Designing a nanobody against a Cupriavidus DUF2188 protein

The target is a DUF2188 domain-containing protein from an unclassified Cupriavidus. The binding site combines a helical surface, bearing both charged and nonpolar side chains, with neighbouring strands and loops.

Target sequence: MTCKANVHVIPHGKGWDVRQDGAAGARFHYDTMEDAIKAGTALAEREKVELMVHGMNGQLRFSSNMKH

Starting nanobody: QVKLQESGGGLVQPGESLTLSCAVSVRIFSSSILGWYRQAPGKQREMVASISPGGFLLYLDSVKGRFTVSRDNTKNTVKLQMNSLKPEDTAIYYCNAAVEEGGKLQFYWGQGTQVTVSS

Here is the predicted structure of the unmutated complex.
């Protein structure tokens, strides 16, 4: 449901933001995508929401959204 | 000492399935984010799938719905079920463990197993 505060890893500047739906800005910022993914995973797992990871062109690269 | 050992690779036809397995040292298994990466000739290595200690799953978009990662805590193994294989899935597949040690993220790698999907 769109009411959940899902987590997004998005390129920003020279690094990567971890953002959450409904928040005004990034929760965290990291120099590498791998660090942002790790932090985003921990946040999404703890809050029981989904994680979406976006590439440099904005295209979805990784996601936790399972339909089974 | 830490060891990751992959198995299950091979040559298959498009549309067929394979299951990869990786035995992971007991010292790090339960605390690691476990996963699979792949590297095709002439390309950079890319993450395919990962599973956290708590079971949180993350997939490369192009394999979502076709590949399934799982962990077996009784056998200290991580598996990758690969269905509907395509020639573009041809690569060496590496088992990976990421664990926080001393406040730093440490990565451990297997030696890789070849998956070839005929064109």
């Amino acid at each position: 449901m769109t009411c959940k505060a899902n987590v997004h890893v998005i390129p920003h500047g020279k690094g990567w933001d971890v953002r959450q739906d409904g928040a005004a800005g990034a929760r965290f910022h990291y120099d590498t995508m791998e660090d942002a993914i790790k932090a985003g995973t921990a946040l999404a797992e703890r809050e029981k929401v989904e994680l979406m990871v976006h590439g440099m062109n904005g295209q979805l690269r990784f996601s936790s959204n399972m339909k089974h | 000492q830490v060891k990751l050992q992959e198995s299950g690779g091979g040559l298959v036809q498009p549309g067929e399935s394979l299951t990869l397995s990786c035995a992971v040292s007991v010292r790090i298994f339960s605390s690691s984010i476990l996963g699979w990466y792949r590297q095709a000739p002439g390309k950079q290595r890319e993450m395919v799938a990962s599973i956290s200690p708590g079971g949180f799953l993350l997939y490369l978009d192009s394999v979502k719905g076709r590949f399934t990662v799982s962990r077996d805590n009784t056998k200290n193994t991580v598996k990758l079920q690969m269905n509907s294989l395509k020639p573009e899935d041809t690569a060496i597949y590496y088992c990976n463990a990421a664990v926080e040690e001393g406040g730093k993220l440490q990565f451990y790698w297997g030696q890789g197993t070849q998956v070839t999907v005929s064109s």

Every structure here is predicted, and every verdict on binding is computed from those models rather than measured. Residues are numbered sequentially along each chain, without an antibody numbering scheme.

At the start, much of the contact comes from the binder's CDR2, one of its three recognition loops. Phe56 lies against target Thr41, Ala44, Glu45, Leu51 and Ser64, Leu58 rests on target Leu51 and Phe62 through Ser64, and Tyr59 shares a backbone hydrogen bond with target Ser63. Each design mutates the current lead, initially this nanobody, and is compared with it.

1. Q: What happens when CDR2 takes Gly54 to Ile, Leu58 to Phe and Tyr59 to Glu? A: Affinity is expected to fall sharply, and the starting nanobody stays the current lead. No reliable bound structure emerges, so the new contacts are unknown. Enlarging Leu58 may crowd the target's strands, but any of the three mutations could be responsible.

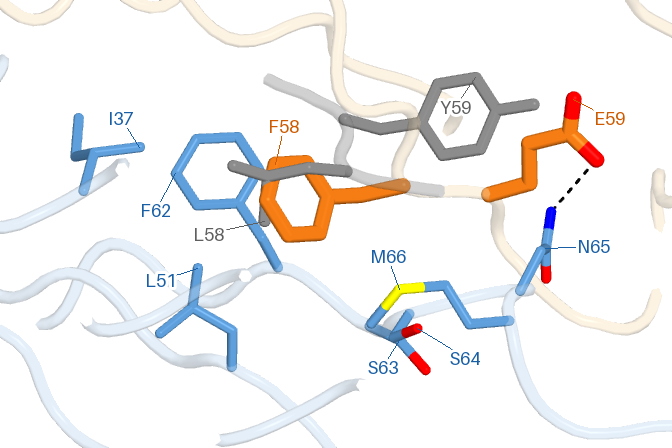
Leu58 to Phe and Tyr59 to Glu, with old side chains in gray, new ones in orange, and target residues including Leu51, Phe62 and Ser63 in blue. Throughout, dashed lines are the polar contacts of just the one model drawn; the text follows the consensus of the predictions, so the two can differ.

2. Q: How do Leu57 to Gln and Tyr59 to Arg, both in CDR2, fare? A: They are expected to enhance affinity, and this design becomes the current lead. Gln57, like the leucine, only grazes the target, and Arg59 keeps the backbone bond to target Ser63. Elsewhere, binder Leu58 reaches target Val53 and binder Glu100 forms a salt bridge with target Lys38. The benefit may be indirect, and neither mutation can claim it alone.

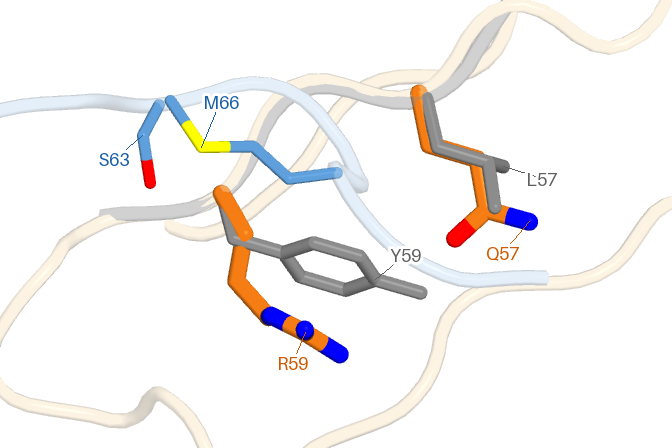
Tyr59 to Arg and Leu57 to Gln beside target Ser63 and Met66.

3. Q: What about Leu58 to Tyr alone? A: This is expected to reduce affinity greatly, so leucine stays. It nestles among target Leu51, Val53, Phe62, Ser63 and Ser64, whereas the tyrosine design cannot be placed with confidence. A rigid ring with a polar tip probably fits this largely nonpolar spot poorly.

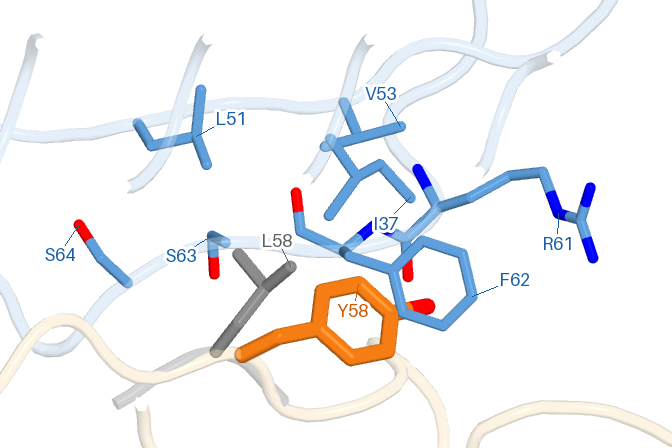
Leu58 to Tyr, laid onto the earlier design's pose, among target Ile37, Leu51, Val53 and Phe62.

4. Q: What follows from Gly54 to Ile, Gly55 to Val and Arg59 to Lys in CDR2? A: A large loss of affinity is predicted, and none is kept. Both glycines only brush target Glu45, and the mutant has no dependable pose. Glycine allows backbone turns that branched residues resist, so the loop may be strained, though the lysine's share is unknown.

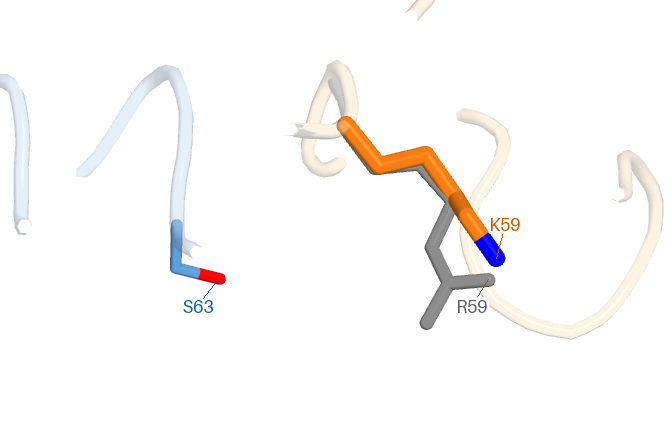
Arg59 to Lys next to target Ser63.

5. Q: What does Arg59 to Tyr, restoring the original residue, do? A: It is expected to enhance affinity, so the current lead now carries Gln57 and Tyr59. The backbone bond to target Ser63 persists, and the ring adds packing against target Asn65, a plausible source of the gain. Binder Phe56 also reaches target Met66 and binder Lys64 hydrogen-bonds to target Ser63 and Ser64, although binder Leu58 leaves target Val53.

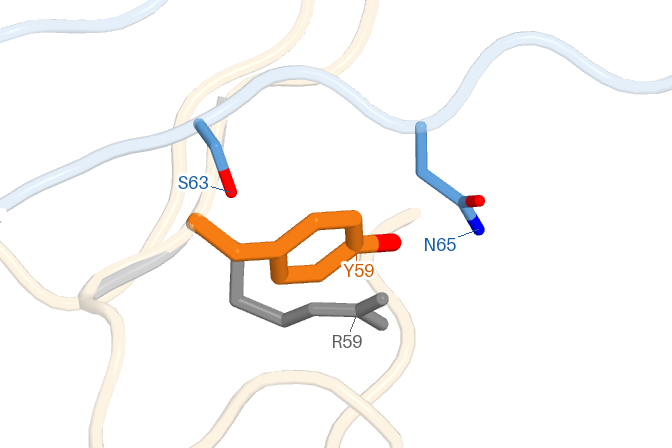
Arg59 to Tyr with target Ser63 and Asn65.

6. Q: How does Leu58 to Phe fare on its own? A: Expected affinity drops steeply, and the mutation is discarded. Leucine's packing on target Leu51 and Phe62 through Ser64 gives way to a complex too uncertain to interpret. Phenylalanine lacks tyrosine's hydroxyl, so the ring's bulk or shape is the likely problem for both.

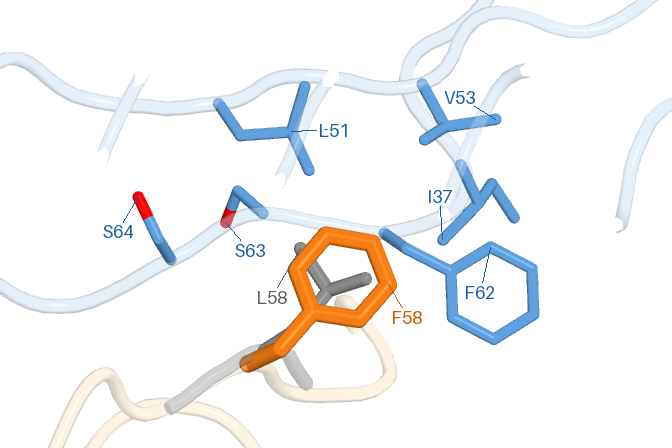
Leu58 to Phe among target Ile37, Leu51, Val53 and Phe62.

7. Q: What comes of pairing Gln57 to Leu in CDR2 with Val99 to Pro in CDR3? A: The pair is expected to reduce affinity severely and is dropped. Residue 57 keeps its backbone bond to target Asn65, and Pro99 gains a backbone hydrogen bond to target Lys38 where valine had no lasting contact. Binder Ile33 adds packing, and binder Glu46 forms a salt bridge with target Arg61. These contacts do not explain the loss.

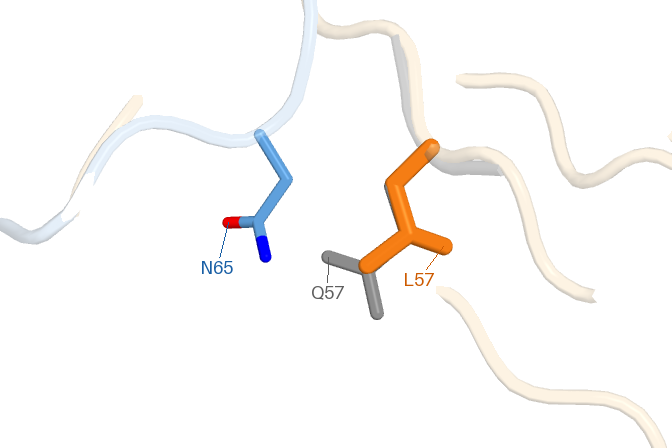
Gln57 to Leu beside target Asn65.

8. Q: What is the effect of Phe56 to Leu in CDR2? A: Affinity is expected to stay about level, and the current lead keeps phenylalanine. Leucine holds target Ala44, Glu45 and Ser64 but gives up Thr41, Leu51 and Met66. New contacts may compensate: binder Ile33 meets target Lys38 and Thr41, and the backbone of binder Gly54 bonds to target Glu45.

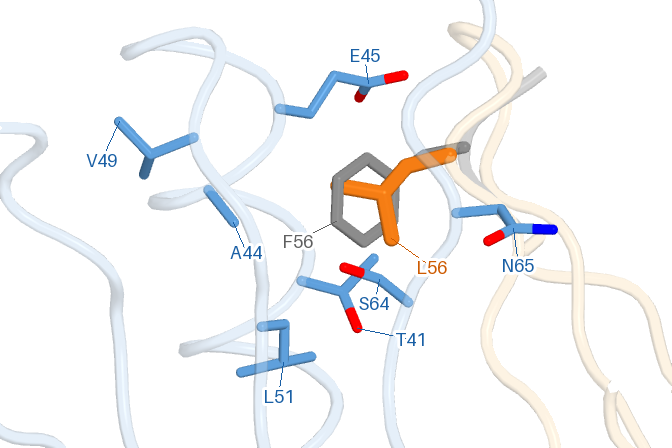
Phe56 to Leu near target Thr41, Ala44, Glu45, Leu51 and Ser64.

9. Q: And Leu58 to Ala? A: Much weaker binding is predicted, so leucine remains. Alanine still touches target Phe62 through Ser64 but falls short of Leu51, and its binder neighbours lose contacts with target Asn65 and Met66. Taken with the aromatic designs, this suggests a space that needs filling but has little room to spare.

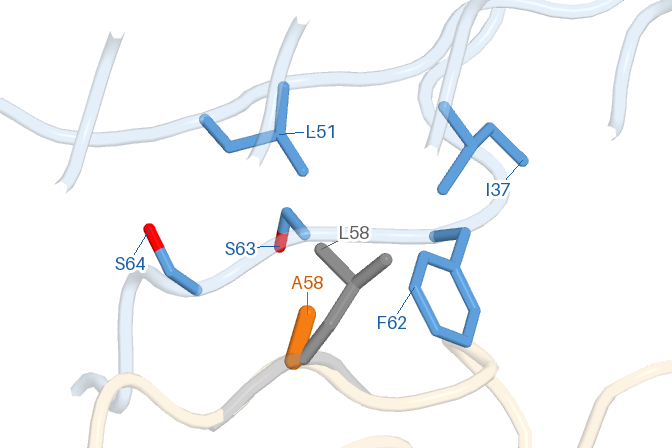
Leu58 to Ala facing target Leu51, Phe62, Ser63 and Ser64.

10. Q: How does Phe56 to Ile compare? A: It is expected to reduce affinity markedly and is not kept. Isoleucine retains target Ala44, Glu45 and Met66 while losing Thr41, Leu51 and Ser64, and a few contacts gained elsewhere do not rescue it. Since the equally sized leucine is tolerated, branching next to the backbone may be the difficulty.

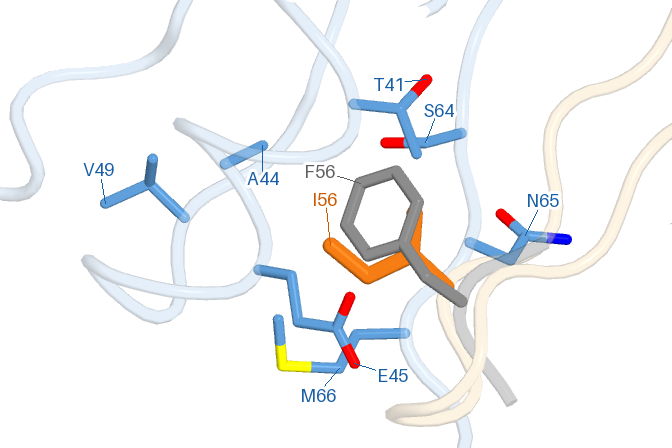
Phe56 to Ile near target Thr41, Ala44, Glu45, Ser64 and Met66.

11. Q: What happens with Ile33 to Leu in CDR1, Phe56 to Tyr in CDR2 and Ala98 to Leu in CDR3? A: Together they are expected to enhance affinity, and all three enter the current lead. Tyr56 preserves the ring's packing and adds hydrogen bonds to target Ser64 and the backbone of target Val49 and Leu51, polar partners that suit a hydroxyl. Leu33 and Leu98 both settle against target Lys38, whose long side chain offers nonpolar surface, where their predecessors had no stable contact. Binder Met47 and Leu58 reach target Ile37, while binder Glu100 loses its salt bridge. The credit cannot be divided among the mutations.

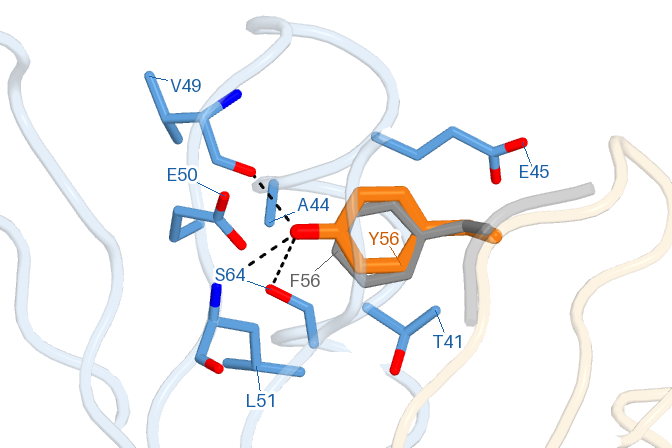
Phe56 to Tyr with target Thr41, Glu45, Val49, Leu51 and Ser64.

12. Q: What of Ser31 to Val in CDR1, with Gln106 to Glu and Phe107 to Ser in CDR3? A: Higher affinity is expected, making this the current lead. Residue 31 skims target Lys38 before and after, residue 106 has no consistent partner, and Ser107 gives up the phenylalanine's contact with target Glu34. Binder Leu33 gains packing on target Ile37, but the contacts offer little other explanation.

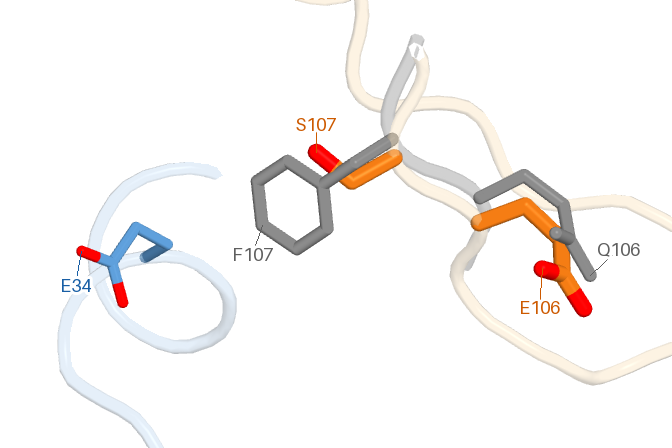
Phe107 to Ser and Gln106 to Glu with target Glu34.

13. Q: What does Leu98 to Tyr do in CDR3? A: Predicted affinity is essentially unchanged, and leucine stays. Tyrosine keeps the contacts with target Glu34 and Lys38 and adds packing and a hydrogen bond to Asp35. Binder Leu33 loses target Ile37, however, which may cancel the benefit.

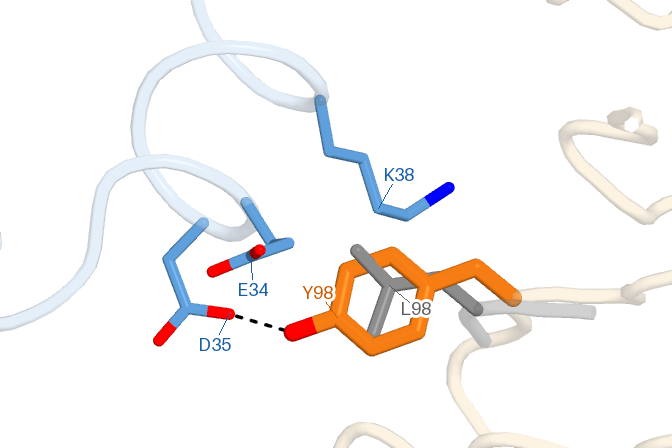
Leu98 to Tyr against target Glu34, Asp35 and Lys38.

14. Q: How does CDR2 respond to Tyr59 to Pro? A: The mutation is expected to reduce affinity drastically and is rejected. Tyrosine bonds through its backbone to target Ser63 and leans on Asn65, while the proline design yields no trustworthy complex. Proline lacks an amide hydrogen and restricts the backbone, so it probably disrupts a pairing that tyrosine and arginine both support.

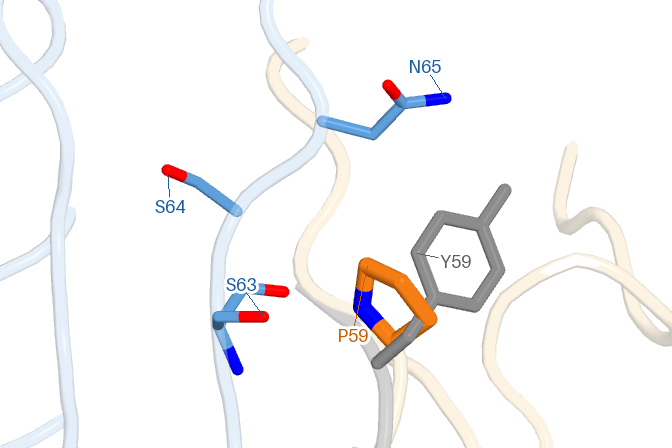
Tyr59 to Pro, laid onto the earlier design's pose, beside target Ser63, Ser64 and Asn65.

15. Q: What results from Gln57 to Pro, Leu58 to Tyr and Tyr59 to Ile? A: Modelled affinity falls far below that of the current lead, which stands. The binder adopts a different pose, losing the backbone bonds to target Ser63 and Asn65 along with the leucine's packing. Binder Pro57 and Tyr58 merely graze the target's Asn57, and Ile59 has no lasting partner. Tyr58 is already unfavorable alone, and the others may add to the damage.

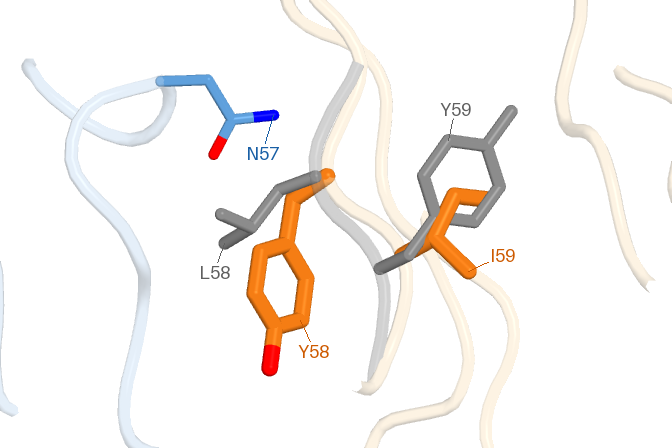
Leu58 to Tyr and Tyr59 to Ile near target Asn57, with the old binder laid onto the new pose.

16. Q: How do Leu33 to Tyr in CDR1 and Gly55 to Pro in CDR2 fare? A: They are expected to reduce affinity, and neither is kept. Tyr33 holds target Lys38 but loses Ile37, while Pro55, like glycine, scarcely meets target Glu45. Binder Met47 and Leu58 also lose target Ile37, and Leu58 loses target Val53. This thinner nonpolar packing plausibly outweighs the contacts that binder Asp61 gains with target Leu60 and Arg61.

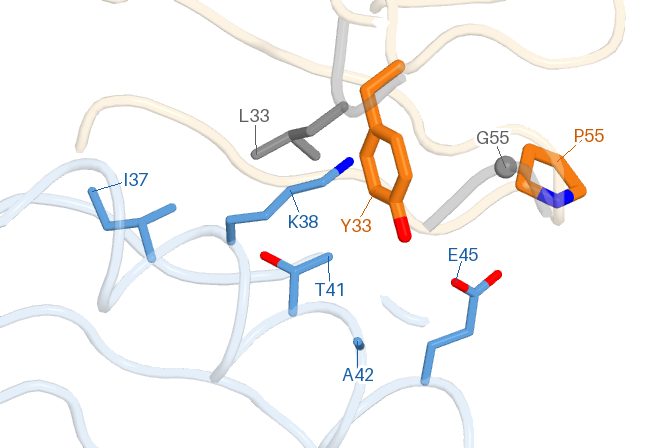
Leu33 to Tyr and Gly55 to Pro near target Ile37, Lys38, Thr41 and Glu45.

The best overall is design 12, which is predicted to bind far more strongly than the start. It carries Ser31 to Val, Ile33 to Leu, Phe56 to Tyr, Leu57 to Gln, Ala98 to Leu, Gln106 to Glu and Phe107 to Ser.

Final nanobody: QVKLQESGGGLVQPGESLTLSCAVSVRIFSVSLLGWYRQAPGKQREMVASISPGGYQLYLDSVKGRFTVSRDNTKNTVKLQMNSLKPEDTAIYYCNALVEEGGKLESYWGQGTQVTVSS

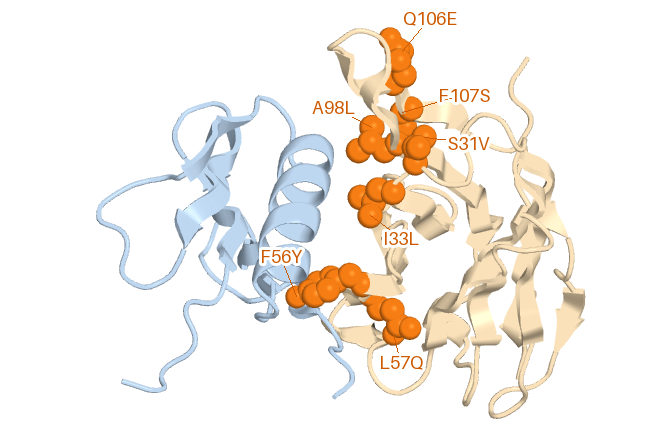
The whole final complex, with the target in pale blue, the binder in pale orange and side chains that differ from the start as orange spheres.

Against this target, the predictions favor a binder that pairs backbone to backbone, with Gln57, Tyr59 and Asp61 bonding to target Asn65, Ser63 and Arg61. Binder position 58 wants leucine, which reaches target Ile37, Leu51, Val53 and Phe62, and position 59 does better with tyrosine than arginine. Position 56 accepts phenylalanine or leucine, and the best design uses tyrosine, which both packs and hydrogen-bonds. Leucines at binder positions 33 and 98, favored in combination with that tyrosine, cover the target helix around Glu34, Ile37 and Lys38.

The predictions disfavor aromatic rings or alanine at binder position 58, isoleucine at 56 and proline at 59. Every design that replaces binder Gly54 or Gly55, or puts proline at 57 or 99, also fares worse, although those mutations never appear alone.